Side-chain changes in an antibody Fv against a DUF4404 protein

The binder covered a largely helical surface of a DUF4404 family protein from Chloroflexales, where small alanines lay among histidine, glutamine and many acidic side chains. Structures and effects on binding all came from computer prediction, and none was measured.

Target sequence: MSQQTLRERLEQMQAELARAAAADPTNETLRSLHHQTQAALAEVDAPGETVIDQGFQRELPSAIEDFEASHPSLTLAVMRVMDVLNGIGL

Starting Fv: VH: QVQLQQSGGGLVQPGGSMKIFCAASGFTSSYQFLDWVRQSPEKGLEWVAEIFTKPSSSETYYAESVKGRFTITRDDSKSRMSLQMNSLRAEDTGIYYCSGQKRRILYWGQGTTVTVSS VL: DIQLTQTPLSLPVSLGDQASISCRSSQSRLHSSISSNLHWYLQKPGQSPKLLIYKASNRFSGVPDRFSGSGSGTDFTLKISSVEAEDLGVYFCSQTLYSLTFGGGTKLEIK

Structure prediction before any mutation:
Amino acid sequence: MSQQTLRERLEQMQAELARAAAADPTNETLRSLHHQTQAALAEVDAPGETVIDQGFQRELPSAIEDFEASHPSLTLAVMRVMDVLNGIGL
Amino acid sequence: QVQLQQSGGGLVQPGGSMKIFCAASGFTSSYQFLDWVRQSPEKGLEWVAEIFTKPSSSETYYAESVKGRFTITRDDSKSRMSLQMNSLRAEDTGIYYCSGQKRRILYWGQGTTVTVSS
Amino acid sequence: DIQLTQTPLSLPVSLGDQASISCRSSQSRLHSSISSNLHWYLQKPGQSPKLLIYKASNRFSGVPDRFSGSGSGTDFTLKISSVEAEDLGVYFCSQTLYSLTFGGGTKLEIK
Repeated sequence: MSQQTLRERLEQMQAELARAAAADPTNETLRSLHHQTQAALAEVDAPGETVIDQGFQRELPSAIEDFEASHPSLTLAVMRVMDVLNGIGL
Repeated sequence: QVQLQQSGGGLVQPGGSMKIFCAASGFTSSYQFLDWVRQSPEKGLEWVAEIFTKPSSSETYYAESVKGRFTITRDDSKSRMSLQMNSLRAEDTGIYYCSGQKRRILYWGQGTTVTVSS
Repeated sequence: DIQLTQTPLSLPVSLGDQASISCRSSQSRLHSSISSNLHWYLQKPGQSPKLLIYKASNRFSGVPDRFSGSGSGTDFTLKISSVEAEDLGVYFCSQTLYSLTFGGGTKLEIK
């Protein structure tokens, strides 16, 4: 899996989070995850070594548990990001 | 880190407008977000606004106390961020800091004073 | 938003004393993430804030090892093992989860 694949899956996750956070603007978990996903995208686009925050990575499983029933498209996007991060050892 | 340099500020009457600026060469590669944070004796440090720095992005965020009155913008060709402040109130008085956020850490400009008084 | 409450507001000390400053966040579903986003700053008179401790417990480059941070969940502590004159000023905690919030500050001053 490539850094381009990570970027593409982060972009998909960010789009799902933007929609979900707009529909539920008081949900702190959605707002926080959206902001962290934006930061991860900026990190992938930056020159040099890509460093993905460990706090962000640790929150992804919790996001699946929180949103599995209510936001299935977001949950799928989160899982796809997790797969890429696990596969490239970030 | 690239130093954030602020300009603008000063005295303005209630209901007036003012624009303040923050510059740093290469700020889109140096920071993931740029923020305005103000400081007053009454409220301490208070977040005001934030802009995402990804090129081709225009995502912005505002504190409830300033929504509709303040506008954060950036000019990537000048490596400059600005805050347009309209309908100013006495409670907007304070020291305004430009802040760059990278990997969850804030880096601060020198501050500029905005005074809203008759 | 996540509110941060600092205690004490004023901390008078003698040089060489140990100092301890508390920062408590409001309860949130995000409480397990606060330690990754909780930072400590020192602001000296007429200056902008300067980073001391990032992500609850990590000393920033150049910060003396008499400064230490600890805590998890919603409760965080900054300690200074032996206060020096250069340590005087206002300390505050901050969180960077999505909208920034700050503690009210703790003024460290000579008694």

Numbering runs sequentially along each chain. Binder residues carry HC (heavy chain) or LC (light chain), and unprefixed residues belong to the target. Initially, the heavy chain lay along the helix from His35 to Asp45, while the light chain covered Glu28 to His35 and reached Asp53, Arg58, Glu59 and Asp66. Each variant was built on and compared with the reference, the best design up to that point.

HC p.Phe33Leu / LC p.Tyr98Phe underperformed the starting design by a wide margin in silico. HC Phe33 had rested on His35, Gln38 and Ala39, and LC Tyr98 on Glu28, Arg31, Ser32 and His35. Both replacements stayed hydrophobic, yet no reliable pose emerged to show which mattered.

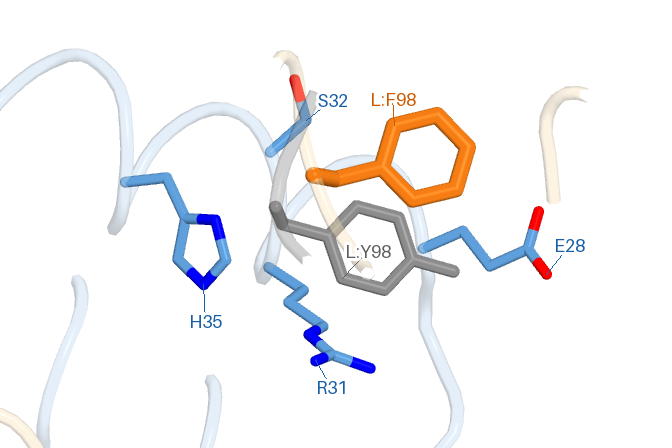
LC p.Tyr98Phe beside Glu28, Arg31, Ser32 and His35, with the old side chain gray, the new one orange and target residues blue. Each close-up shows one of several predicted models, with close polar atoms joined by dashes; the text follows the consensus of the predictions, so the two can differ.

HC p.Phe33Gly/p.Glu50Asp was predicted to weaken binding greatly, and its placement was uncertain. Glycine removed the ring covering His35, Gln38 and Ala39, while aspartate may have been too short for the hydrogen bond from HC Glu50 to His35.

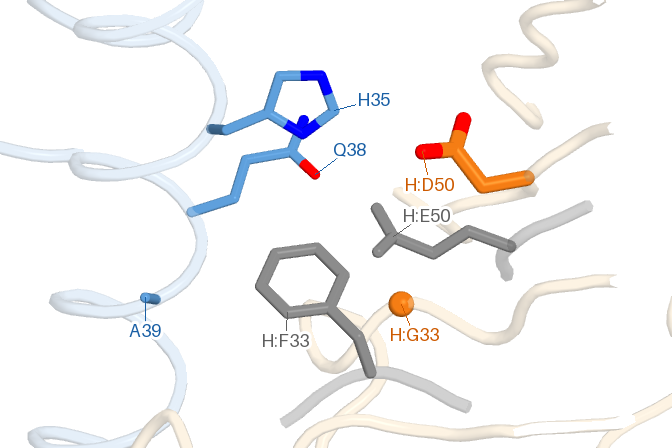
HC p.Phe33Gly/p.Glu50Asp near His35, Gln38 and Ala39.

HC p.Phe33Ala / LC p.Leu30Val came out far behind in the prediction. LC Leu30 had touched Glu28, Thr29 and Ser32, so two packing side chains shrank at once. Lost surface was a plausible cause, though the model settled on no pose.

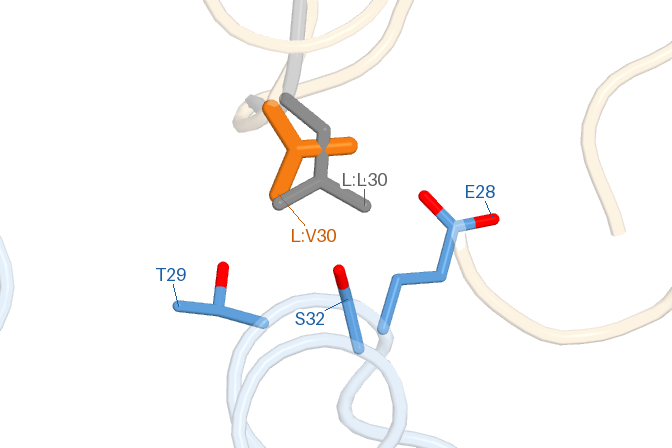
LC p.Leu30Val laid onto the earlier pose, with Glu28, Thr29 and Ser32.

HC p.Phe52Gln / LC p.Ser36Gly was far inferior by the score and could not be placed confidently. It gave up an aromatic ring against Gln38 and Ala42, along with a hydroxyl bonded to Arg58. Either loss could have been responsible.

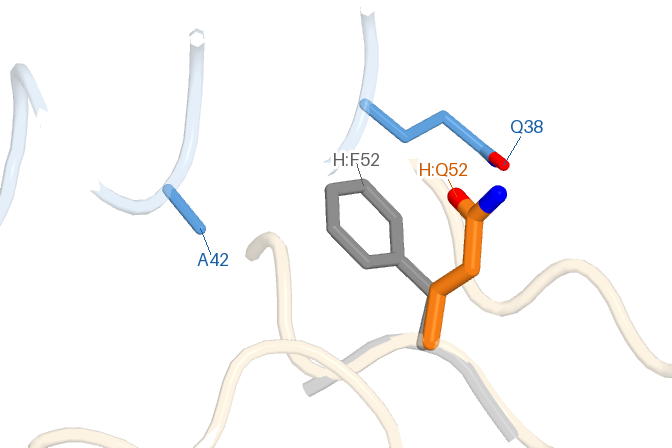
HC p.Phe52Gln superimposed on the earlier pose, with Gln38 and Ala42.

HC p.Ser30Arg/p.Arg103Asp outperformed the starting design in silico and became the reference. HC Ser30 had lacked a steady contact, whereas arginine formed a salt bridge and a backbone hydrogen bond with Asp45, despite nearby Arg7. HC Thr28 and HC Ser29 gained contacts with Pro47 and Ala42, while HC Gln32 lost its hydrogen bonds. HC Asp103 traded a salt bridge with Glu43 for like-charge proximity, and lost packing on Val51. The new anchoring around Asp45 seemed the likelier benefit, but neither change was tested alone.

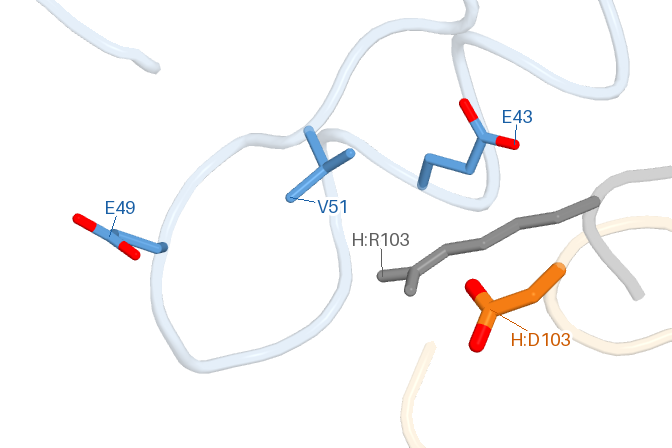
HC p.Arg103Asp with Glu43, Glu49 and Val51.

HC p.Phe33Leu/p.Gln101Ile was predicted to strengthen binding and was carried forward as the reference. Leucine kept the packing on His35, Gln38 and Ala39, and HC Ile101 only grazed His35, as glutamine had. Elsewhere, HC Glu50 regained its bond to His35, HC Phe52 reached Gln14, and HC Arg104 bonded to the Gln36 backbone, suggesting a better overall fit. The same leucine had appeared in the first variant, so its effect apparently depended on the accompanying residues.

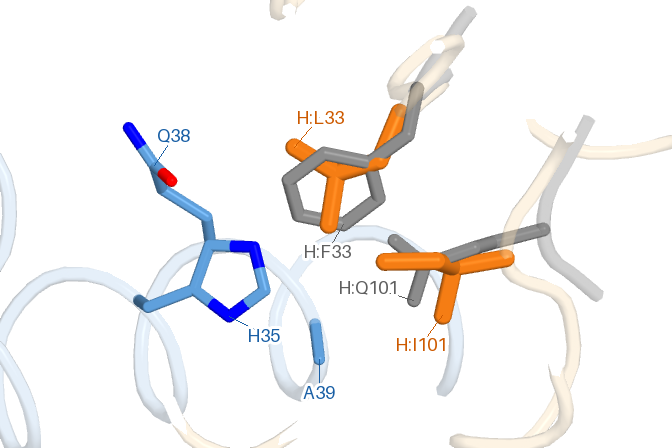
HC p.Phe33Leu/p.Gln101Ile beside His35, Gln38 and Ala39.

HC p.Phe52Leu/p.Asp103Asn was expected to be a much weaker binder. Leucine still met Gln38 but lost Gln14, while asparagine removed the like charge near Glu43. Since that relief should have helped, the missing ring was the more likely cause.

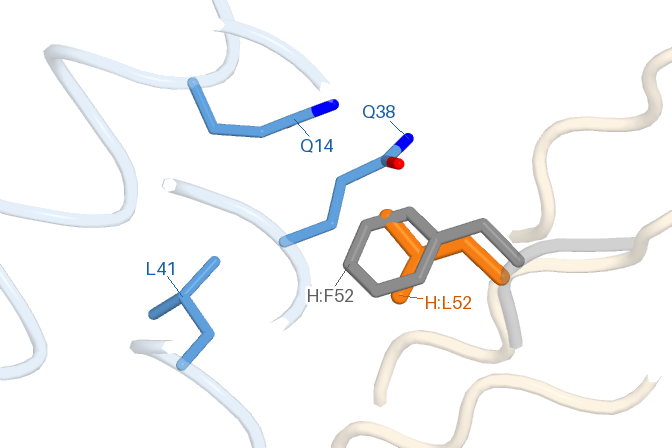
HC p.Phe52Leu with Gln14, Gln38 and Leu41.

HC p.Asp103Glu / LC p.Tyr98Thr came out level in the prediction, so the reference stayed. Glutamate only brushed Glu43. Threonine lost the tyrosine's contacts with Glu28 and Arg31, but kept Ser32 and made a backbone hydrogen bond to His35. The ring was thus dispensable in this pairing, perhaps because reduced repulsion offset its loss.

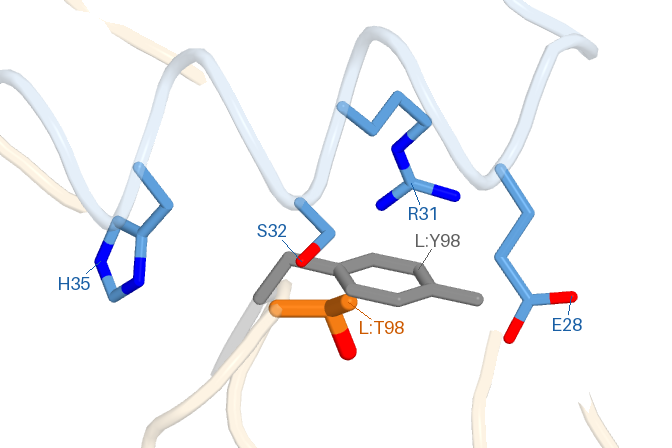
LC p.Tyr98Thr among Glu28, Arg31, Ser32 and His35.

HC p.Arg104Glu / LC p.Leu30Ile underperformed in silico. HC Arg104 had formed salt bridges with both Glu43 and Asp53. Glutamate kept hydrogen bonds involving backbone atoms, but set a negative charge beside Asp53. Isoleucine touched Ser32 as leucine had, which pointed to the charge reversal as the cost.

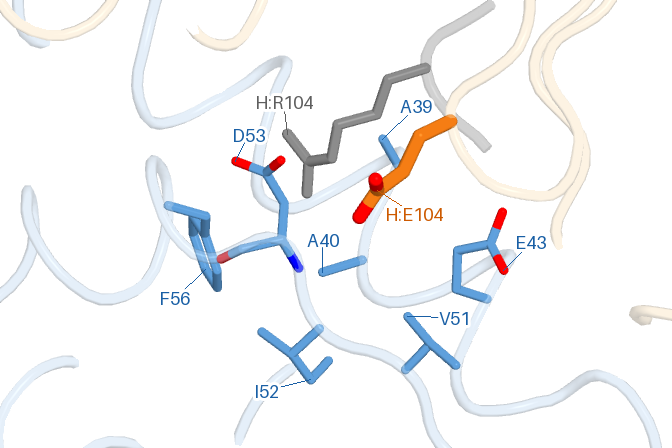
HC p.Arg104Glu near Ala39, Glu43 and Asp53.

HC p.Tyr31Asn / LC p.Leu97Val was inferior by the score. HC Tyr31 had hydrogen-bonded to Glu11 and lain across Leu41, Ala42 and Asp45. Asparagine touched Leu41 and bonded to Asp45, but lost Glu11 and Ala42, and its loop neighbours shed bonds to Asp45. Valine preserved the contacts of LC Leu97, so the tyrosine's reach was probably what was missed.

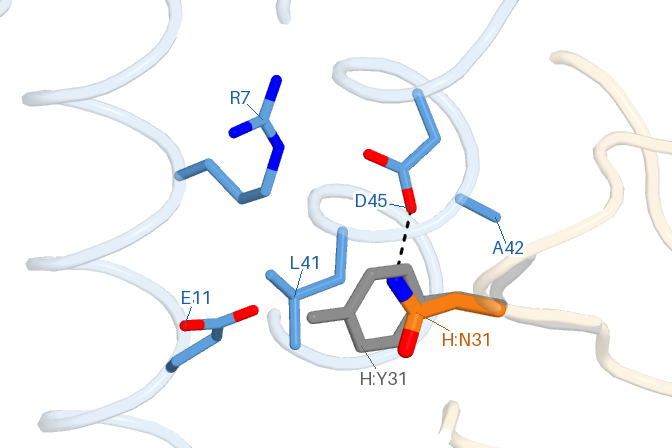
HC p.Tyr31Asn with Glu11, Leu41, Ala42 and Asp45.

HC p.Thr28Asp/p.Phe52Ser fell far behind in the prediction, with no dependable pose. A charge replaced the threonine resting on Pro47, and a small hydroxyl replaced the ring spanning Gln14 and Gln38. This agreed with earlier substitutions of HC Phe52, although the aspartate could also have contributed.

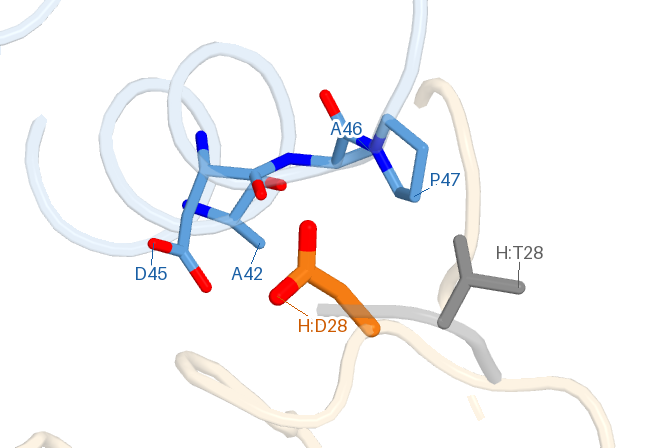
HC p.Thr28Asp laid onto the earlier pose, near Asp45, Ala46 and Pro47.

HC p.Tyr31Val / LC p.Ser32Tyr was predicted to weaken binding sharply. Valine could not supply the hydrogen bond to Glu11, and a bulky ring replaced the small serine bonded to Glu59. Without a trustworthy pose, lost contacts and crowding remained only possibilities.

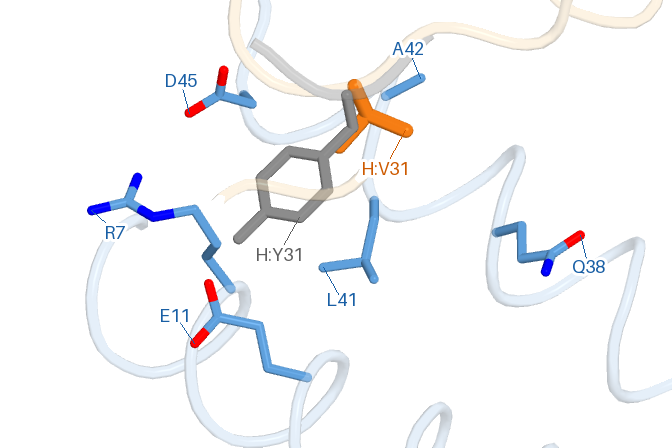
HC p.Tyr31Val superimposed on the earlier pose, near Glu11, Leu41 and Asp45.

HC p.Arg104Trp / LC p.Tyr98Leu was expected to be a weaker binder. Tryptophan spread over Gln36, Ala39, Ala40, Asp53 and Phe56, but could form neither salt bridge. Leucine lost the tyrosine's packing on His35 and hydrogen bond to Glu28. Broader packing apparently failed to repay the lost polar interactions.

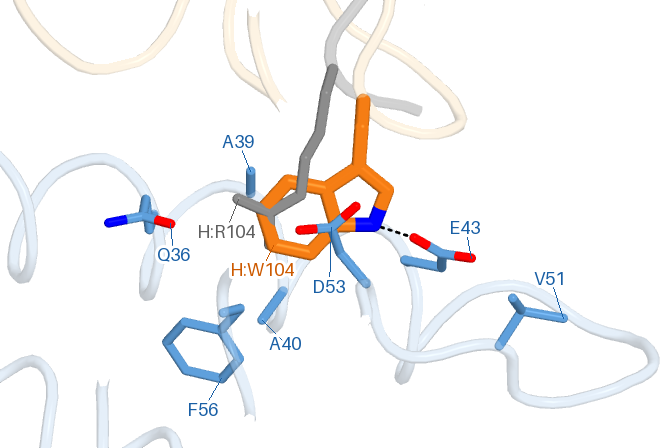
HC p.Arg104Trp against Gln36, Ala39, Ala40, Asp53 and Phe56.

With HC p.Arg104Ile / LC p.Asn37Gln, the design underperformed in silico. Isoleucine made no lasting contact where arginine had bridged two acids, and glutamine, like the asparagine before it, stayed at the fringe near Gln36. LC Ser32 also lost its bond to Glu59. The missing positive charge again offered the simplest explanation.

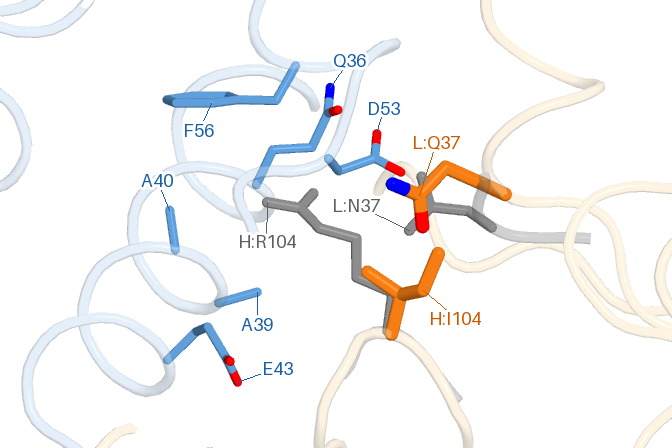
HC p.Arg104Ile / LC p.Asn37Gln with Gln36, Glu43 and Asp53.

HC p.Tyr31Thr/p.Glu59Ser proved greatly inferior by the score. Threonine retained Leu41, Ala42 and Asp45 but fell short of Glu11. Serine lost the hydrogen bonds that HC Glu59 had made to Gln14 and Gln38. Both shortenings withdrew contacts from the helix carrying Glu11 and Gln14, which may explain the size of the drop.

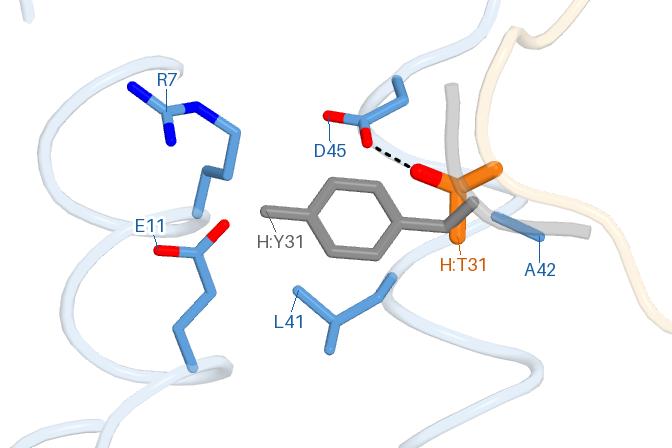
HC p.Tyr31Thr near Glu11, Leu41, Ala42 and Asp45.

HC p.Phe52Ile / LC p.Ser32Leu came out far behind in the prediction, and the pose changed. Isoleucine left Gln14 and Gln38 for glancing contact with Gln54 and Gln57, while leucine lay on Ser32 and His35 instead of bonding to Glu59. The shift suggested that at least one original residue helped to orient the antibody.

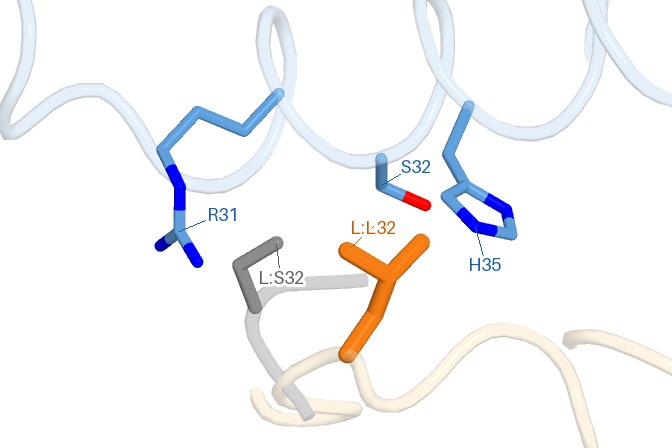
LC p.Ser32Leu with Arg31, Ser32 and His35, the old binder laid onto the new pose.

HC p.Arg104Leu / LC p.Ser33Arg was expected to be a far weaker binder. Leucine held no steady contact in place of the bridges to Glu43 and Asp53. LC Arg33 gained a salt bridge with Glu59 and a hydrogen bond to Ser32, but lost the serine's bonds to Gln36 and the Gly55 backbone. A new ion pair apparently could not replace these two networks.

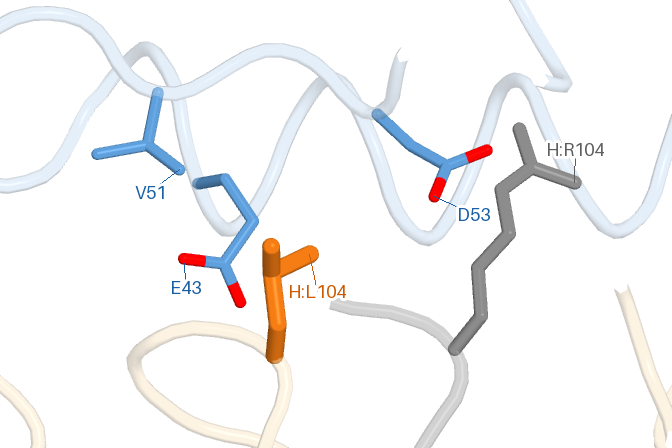
HC p.Arg104Leu near Glu43, Val51 and Asp53, the old binder laid onto the new pose.

The best design overall carried HC p.Ser30Arg/p.Phe33Leu/p.Gln101Ile/p.Arg103Asp and an unchanged light chain. It far outperformed the start in silico, with a confidently modelled interface.

Final Fv: VH: QVQLQQSGGGLVQPGGSMKIFCAASGFTSRYQLLDWVRQSPEKGLEWVAEIFTKPSSSETYYAESVKGRFTITRDDSKSRMSLQMNSLRAEDTGIYYCSGIKDRILYWGQGTTVTVSS VL: DIQLTQTPLSLPVSLGDQASISCRSSQSRLHSSISSNLHWYLQKPGQSPKLLIYKASNRFSGVPDRFSGSGSGTDFTLKISSVEAEDLGVYFCSQTLYSLTFGGGTKLEIK

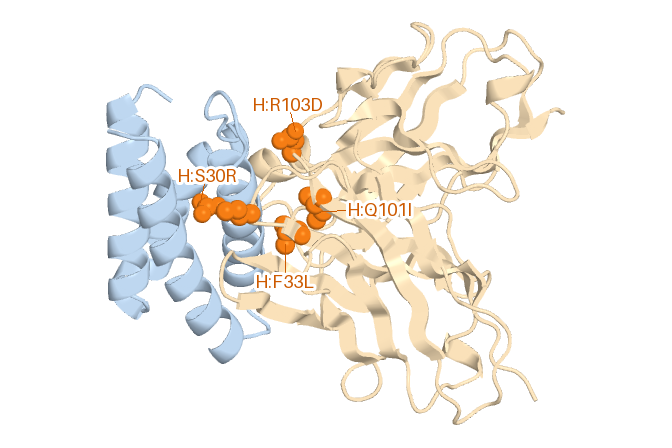
The final complex, with the target pale blue, the binder pale orange and side chains differing from the start as orange spheres.

Because changes always came in pairs, the preferences of this target remained inferences. The predictions favored positive charge facing its acids, with HC Arg104 between Glu43 and Asp53 and HC Arg30 against Asp45. They favored aromatic reach from HC Tyr31 to Glu11 and from HC Phe52 across Gln14 and Gln38, with HC Glu59 hydrogen-bonding to the same two glutamines. A medium or large hydrophobic residue suited HC position 33, over His35, Gln38 and Ala39, and small hydroxyl side chains suited LC positions 32 and 33, beside Glu59. HC position 103 and LC position 98 appeared more flexible in some pairings. The predictions argued against shrinking either heavy-chain aromatic at 31 or 52, enlarging those light-chain serines, or putting an acidic or hydrophobic residue at HC position 104.